# A nanobody on the strands of an outer membrane protein

The nanobody covers a patch of β-strands and adjoining loops on its target, an outer membrane protein, of which the sequence here may be a single domain. The patch mixes tyrosines, valines and methionines with charged and polar side chains.

Target: MSIRNVICVMVANNNFGFVEGAEYKMDLKTRCIIKGEEEWRAVVEDRGNIYIYSSDTMKTIAVFEFK

Starting nanobody: QVQLVESGGGSVQAGGSLRLSCAASGNISSILAIGWFRQAPGKEREGVAALFISSRITYYADSVKGRFTVSLDNAKNTVYLQMNSLKPEDTALYYCAAIRRRRSGGRSSSSEPEYWGQGTQVTVSA

Folding the sequences together gives this model.
């Protein structure tokens, strides 16, 4: 089973449509959070936080936790 | 509090290499990621590369991918930016910056790195 539910706990950049409090699916094999038809690469941190990070700006976009 | 000190900047001819260092001190355990940024005269600051400390996952701007490599010496609490095949358009003031780990039960609303170094100049002549 490679798909897990995550909850968005913080949105640092509102321009990308992530919603604080909303649930998303995460594919653990690809390490991507699924948003509609898009896959967003994420980093799993050793404290259980999951970050979407922008390679264009080198800044955090949003933070998630496993449910 | 975290302090970041850059070093290793200088002048080099096109095609040359430089290695920048970002030495971190203070509350090192609070650092999630170290990013490198640069700002050329008359331009906005742009992200160059980043490294997440625990996972060692790295990110690179398209303009430097394949030429720049970020790495960590955990024993020295120092992140390096190895810059190869340098071009005149790489000329800029280079900064390292740190993103703080999210506190247990706390919130962070900022997209900006929290701690910044003073910058080190890189100049690449044709």
């Amino acid at each position: 089973m490679s798909i897990r539910n995550v909850i968005c706990v913080m949105v640092a950049n509102n321009n990308f449509g992530f919603v604080e409090g909303a649930e998303y699916k995460m594919d653990l094999k690809t390490r991507c959070i699924i948003k509609g038809e898009e896959e967003w690469r994420a980093v799993v941190e050793d404290r259980g936080n999951i970050y979407i990070y922008s390679s264009d700006t080198m800044k955090t976009i949003a933070v998630f936790e496993f449910k | 509090q975290v302090q970041l000190v850059e070093s290793g900047g200088g002048s080099v001819q096109a095609g040359g290499s430089l290695r920048l260092s970002c030495a971190a001190s203070g509350n090192i355990s609070s650092i999630l990621a170290i990013g490198w940024f640069r700002q050329a005269p008359g331009k906005e600051r742009e992200g160059v590369a980043a490294l997440f400390i625990s996972s060692r996952i790295t990110y690179y701007a398209d303009s430097v991918k394949g030429r720049f490599t970020v790495s960590l010496d955990n024993a020295k609490n120092t992140v390096y930016l190895q810059m190869n095949s340098l071009k005149p358009e790489d000329t800029a003031l280079y900064y390292c910056a740190a993103i703080r780990r999210r506190r247990s039960g706390g919130r962070s609303s900022s997209s900006e790195p929290e701690y910044w170094g003073q910058g080190t100049q890189v100049t690449v002549s044709a």

Every structure and binding outcome here is predicted, and none is measured. Each mutant is compared with the parent sequence, meaning the best design so far. Numbering runs sequentially along each chain and follows no antibody scheme.

## CDR2 and the outer reaches of CDR3

Q: Is predicted binding lost with E112P?

A: Yes, it declines sharply. In CDR3, E112 lies against target K59 and forms a salt bridge with it, whereas the mutant has no reliable pose. Proline both removes the charge and restricts the backbone, so either could be responsible.

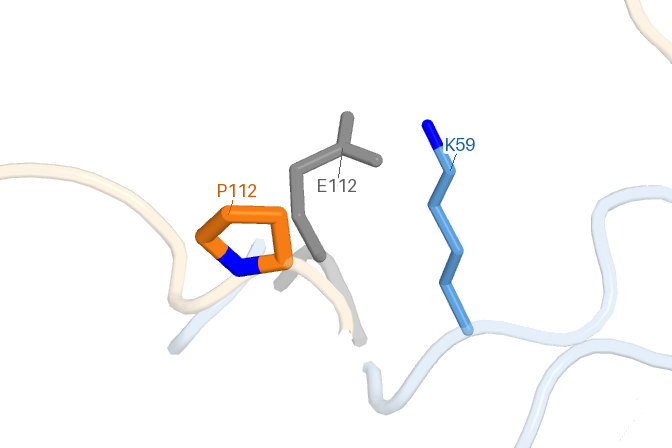
E112P is overlaid on the parent pose beside target K59, with the old side chain gray, the new one orange and the target blue. Each close-up shows one of several predicted models, with close polar atoms joined by dashes; the text goes by what most predictions agree on, which may be fewer bonds.

Q: How is predicted binding affected by S55M?

A: Very negatively. The binder's S55, in CDR2, only grazes target V43, yet with methionine the nanobody cannot be placed confidently. A long side chain may be hard to accommodate here.

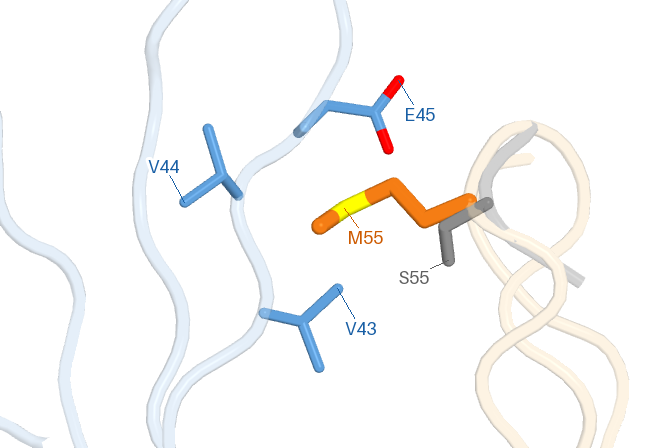
S55M is overlaid on the parent pose near target V43, V44 and E45.

Q: Verdict on S109G?

A: Detrimental, by prediction. S109 in CDR3 brushes target M10, and the glycine mutant has no convincing pose. So faint a contact explains little, though glycine may loosen the loop.

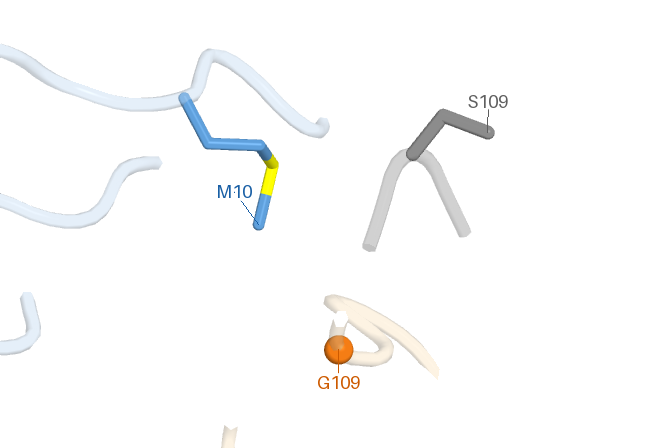
S109G is overlaid on the parent pose beside target M10.

Q: Is modelled binding lost with F52L?

A: Yes, it falls steeply. F52 in CDR2 rests on target V43 and Y53, and leucine leaves the pose uncertain. Leucine is also hydrophobic, which suggests that the ring's size and flat shape matter.

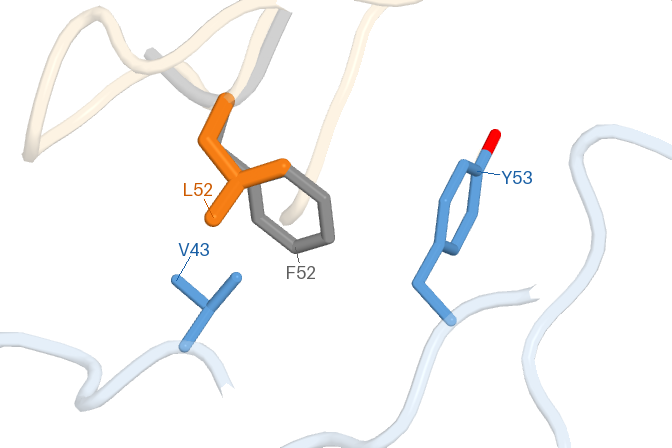
F52L is overlaid on the parent pose with target V43 and Y53.

Q: How is computed binding affected by S104R?

A: It isn't, really. S104 in CDR3 has no consistent partner, and arginine just reaches target R47. Binder R102 gains packing with target V9 and a salt bridge to E65, while binder R107 loses its bridge to target E20. The mutation is not kept.

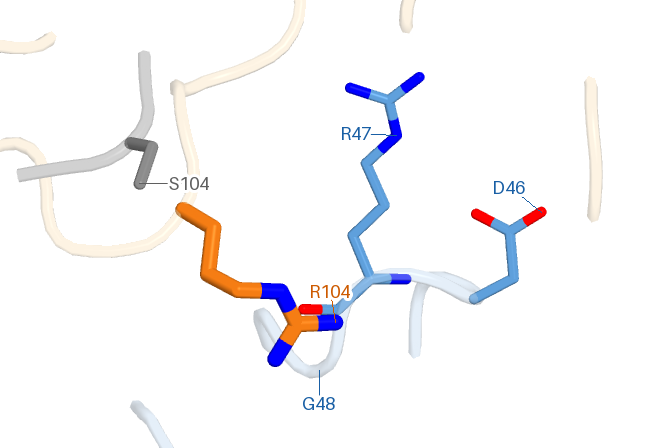
S104R is shown with target D46, R47 and G48.

Q: Verdict on S111P?

A: Strongly detrimental in the prediction. S111 in CDR3 lightly touches target A12, K59 and T60, and no dependable pose emerges with proline. The loop may need a backbone shape that proline forbids.

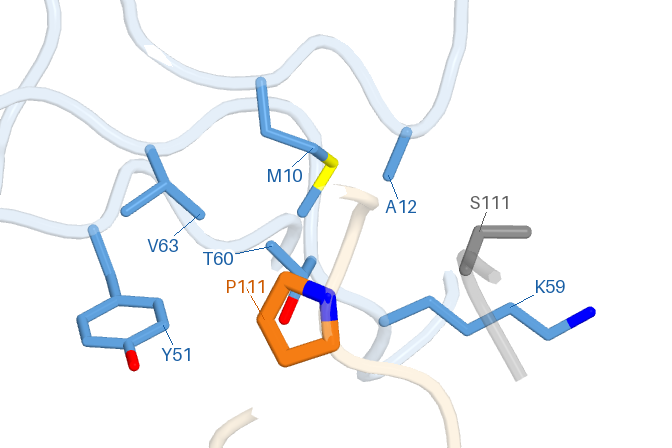
S111P is overlaid on the parent pose near target A12, K59 and T60.

Q: Is predicted binding lost with S55D and R102N together?

A: Yes, it drops greatly. Binder S55 skims target V43, while R102 in CDR3 loosely meets target V9, M10, N49, Y51, V63 and E65. The mutant cannot be placed reliably. Aspartate might be repelled by nearby target acids, or asparagine might be too short, but the two effects cannot be separated.

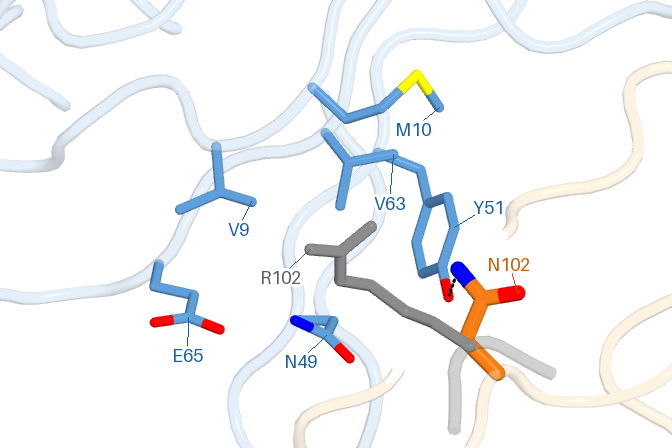
R102N is shown with target V9, M10, N49, Y51, V63 and E65.

## The strands from target V43 to T60

Q: How is predicted binding affected by S54R with I99E?

A: Positively, and both mutations enter the parent sequence. In CDR2, S54 hydrogen-bonds to target D46, whereas arginine lies against that acid and forms a salt bridge. In CDR3, position 99 trades packing on target Y53 for a hydrogen bond to T60. Both new side chains suit their partners, and this mutant alone cannot divide the credit.

Elsewhere, binder A50 and P113 gain contact with target M58 and K59 respectively, and binder R102 gains a backbone hydrogen bond to target Y51. The salt bridges from binder R101 to target D46 and binder R107 to target E20 disappear.

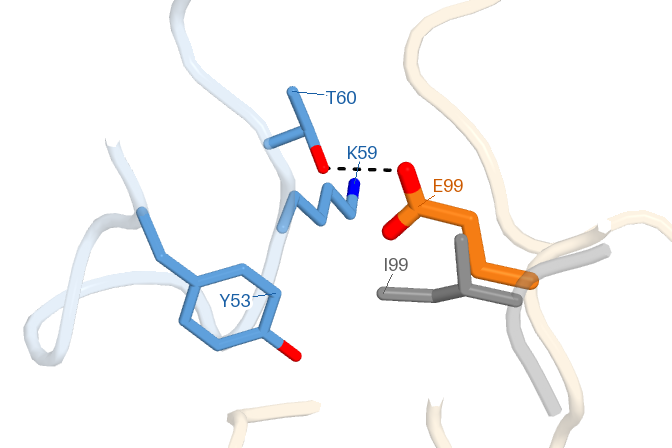
I99E is shown with target Y53, K59 and T60.

Q: Verdict on E99D with R107L?

A: Detrimental, as modelled. Binder D99 loses the hydrogen bond to target T60 and only grazes Y53. In CDR3, position 107 swaps faint contacts with target V9 and E20 for one with M10. Binder R102 also loses its hold on target Y51 and V63. Aspartate is plausibly too short for T60, although leucine may share the blame.

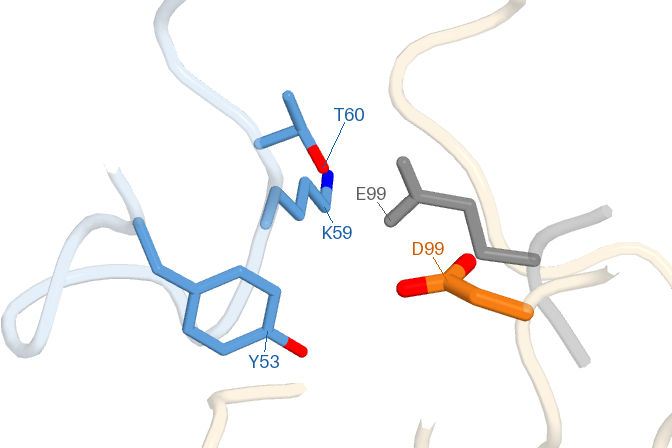
E99D is shown with target Y53, K59 and T60.

Q: Is computed binding lost with S55K and S110Y?

A: Yes, by a wide margin. Binder K55 presses on target V43 and E45, which serine hardly reaches. Y110 in CDR3 keeps a light touch on target A12 and adds one on M10. These contacts do not explain the loss, though it again accompanies a long side chain at position 55.

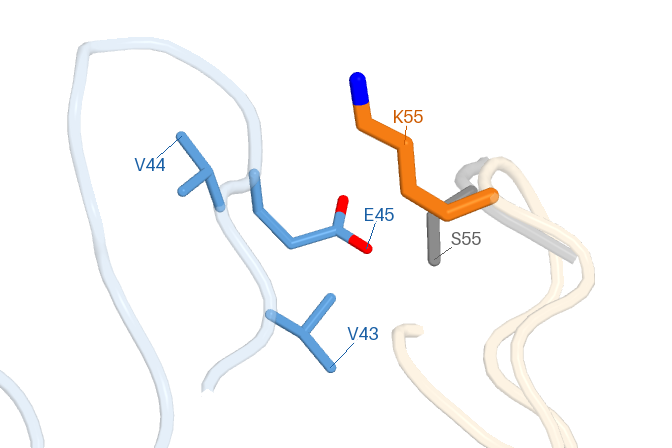
S55K is shown with target V43, V44 and E45.

Q: How is predicted binding affected by S55P with R107I?

A: Hardly at all, so neither is kept. Binder P55 settles on target V43 and binder I107 on target M10 and T60, replacing marginal contacts. Backbone hydrogen bonds also form with target D46 and R47. However, binder R54 approaches the like-charged target R47, binder R102 loses its hold on target Y51 and V63, and binder S111 no longer packs against target A12. Gains and losses may cancel.

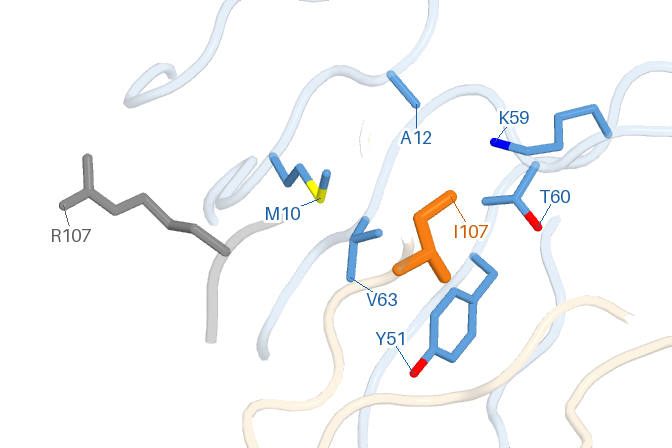
R107I is shown near target M10 and T60, with the parent overlaid on the mutant's pose.

Q: Verdict on A33V?

A: Beneficial by prediction, and it joins the parent sequence. A33 in CDR1 makes no steady contact, while valine reaches target Y53. Its extra methyl groups probably fill space beside the ring, outweighing the lost packing of binder A50 on target M58 and binder S111 on target A12.

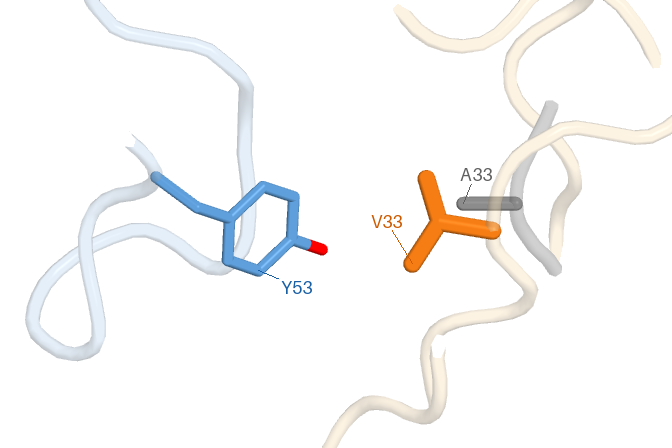
A33V is shown with target Y53.

Q: Is modelled binding lost with E99I?

A: Yes, it declines severely. Binder E99 hydrogen-bonds to both the backbone and side chain of target T60. Isoleucine can do neither and merely brushes target Y53, M58 and T60. Packing on target K59 also passes from binder P113 to E112. This reversion isolates position 99 and indicates that glutamate matters in its own right.

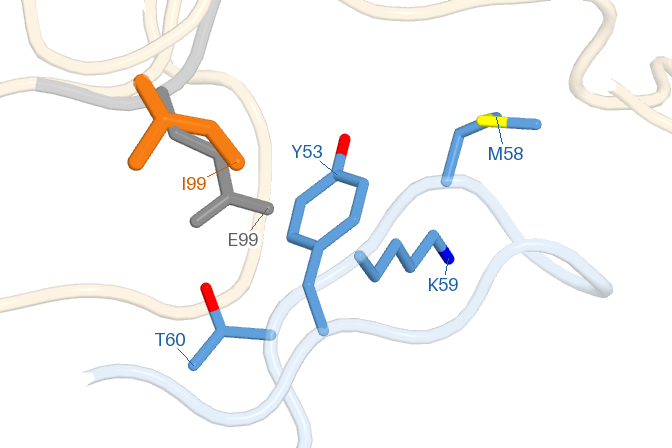
E99I is shown with target Y53, M58, K59 and T60.

## The target's tyrosines and their surroundings

Q: How is predicted binding affected by R102F?

A: Positively, and the parent sequence takes it up. Binder R102 contacts target V63 and forms a salt bridge with E65. Phenylalanine gives up that bridge, nestles among target V9, M10, Y51 and V63, and hydrogen-bonds through its backbone to Y51. This largely nonpolar cluster appears to suit a ring better than a charge. Target K59 meanwhile loses its salt bridge to binder E112, but gains packing from binder E99 and a backbone hydrogen bond from S110.

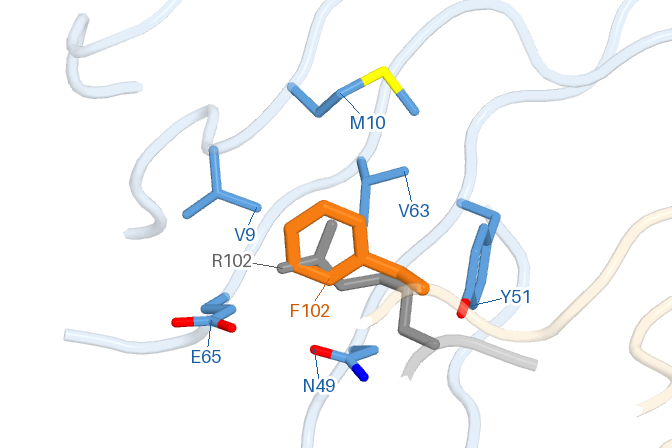
R102F is shown with target V9, M10, N49, Y51, V63 and E65.

Q: Verdict on R107G?

A: Neutral in the prediction, and not kept. Binder R107 only skims target M10, and glycine has no lasting contact. Binder S109 gains packing on M10, while binder F52 loses it on target Y51. The arginine seems dispensable.

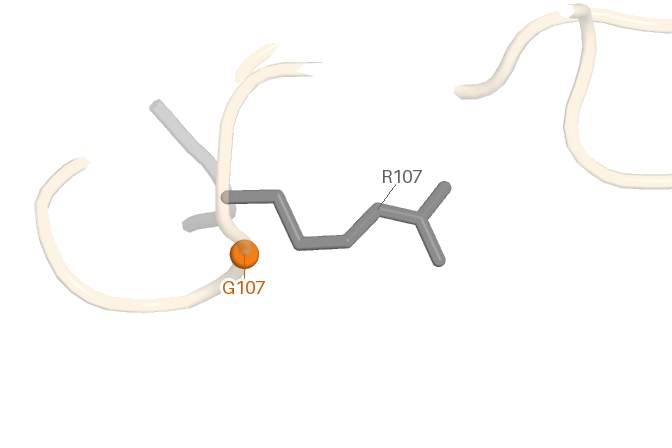
R107G is shown with no target residue close enough to draw.

Q: Is computed binding lost with Y59I and S109Q?

A: Yes, it declines. Y59 in CDR2 spans target V43, Y53, S55 and M58, and isoleucine retains all but V43. Binder position 109 stays peripheral, shifting from target V11 and A12 to M10 and A12. Binder F52 also loses contact with target Y51. Reduced aromatic coverage is a reasonable explanation, but neither mutation is tested alone.

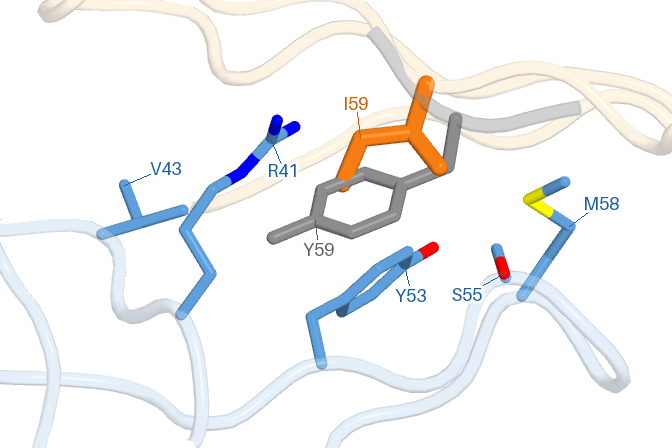
Y59I is shown with target R41, V43, Y53, S55 and M58.

Q: How is predicted binding affected by R101F?

A: Not appreciably, and the parent sequence stands. Position 101 in CDR3 exchanges a salt bridge with target E45 for packing against E45 and R47. Target R47 gains a backbone hydrogen bond from binder S29 but sits near the positive binder R54. Target K59 regains its bridge to binder E112 and loses its contacts with binder E99 and S110. The exchanges appear to balance.

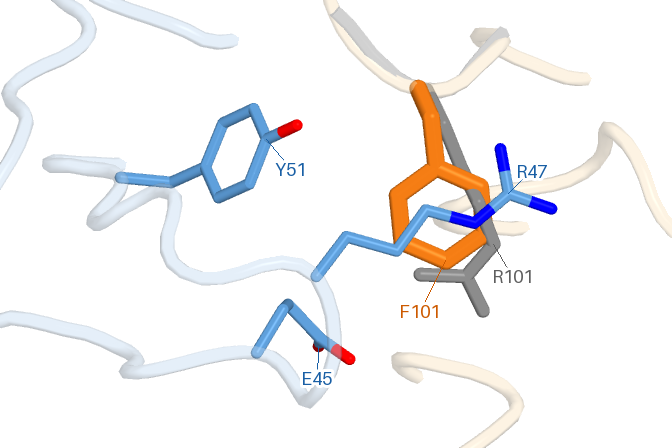
R101F is shown with target E45, R47 and Y51.

## The edge around target K59

Q: Verdict on S111D?

A: Neutral, as computed, and not kept. Binder S111 grazes target K59, and aspartate grazes A12 and K59 without forming a salt bridge. This tolerance supports the idea that proline's earlier cost comes from its backbone restriction.

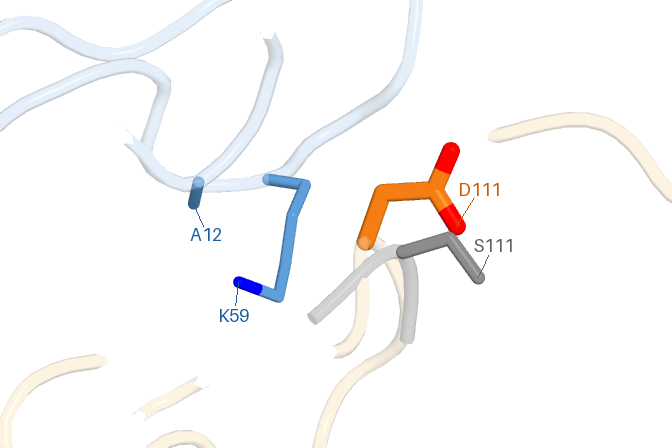
S111D is shown with target A12 and K59.

Q: Is predicted binding lost with E99I, now that the binder carries F102?

A: Yes, it again falls sharply. Binder E99 lies against target K59 and T60 and hydrogen-bonds to T60, whereas isoleucine only skims these and Y53 and M58. Target K59 recovers its salt bridge to binder E112 but loses the hydrogen bond from binder S110. Neither that bridge nor F102 appears to compensate for the glutamate.

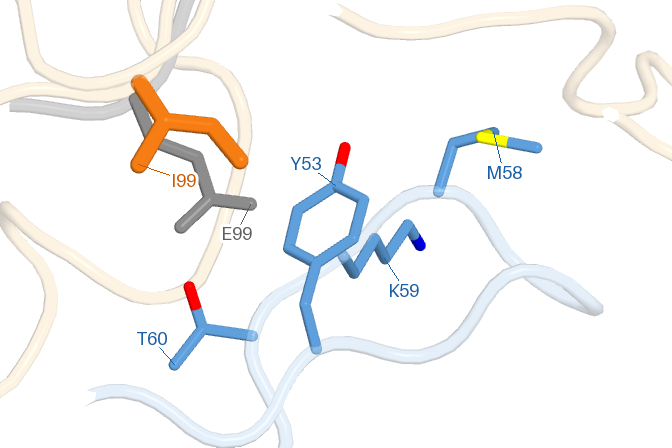
E99I is shown with target Y53, M58, K59 and T60.

## The whole interface

The best design carries A33V, S54R, I99E and R102F. It is predicted to bind far better than the starting nanobody, and its interface is modelled with confidence.

Final nanobody: QVQLVESGGGSVQAGGSLRLSCAASGNISSILVIGWFRQAPGKEREGVAALFIRSRITYYADSVKGRFTVSLDNAKNTVYLQMNSLKPEDTALYYCAAERRFRSGGRSSSSEPEYWGQGTQVTVSA

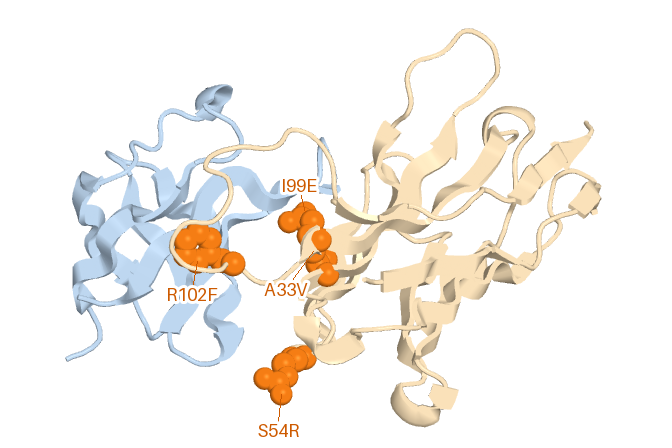
The final complex has the target in pale blue, the binder in pale orange and the side chains that differ from the start as orange spheres.

The predictions favor a binder that covers target V43 and Y53 with aromatic and nonpolar side chains. Binder F52 does much better than leucine, V33 improves on alanine, and Y59 probably contributes too. Binder L32, F37, A50 and I57 add packing, though their importance is untested. A second nonpolar patch, target V9, M10, Y51 and V63, favors phenylalanine at binder position 102.

Among polar contacts, the clearest preference is for glutamate at binder position 99, where it can hydrogen-bond to target T60. Binder R54 pairs with target D46, although its benefit is never isolated. Binder positions 101, 104 and 107 tolerate the single substitutions tried.

The predictions disfavor isoleucine in place of binder E99, proline at 111 or 112, glycine at 109, and methionine at 55. Charged residues at 55 are also suspect, though they appear only in paired mutations.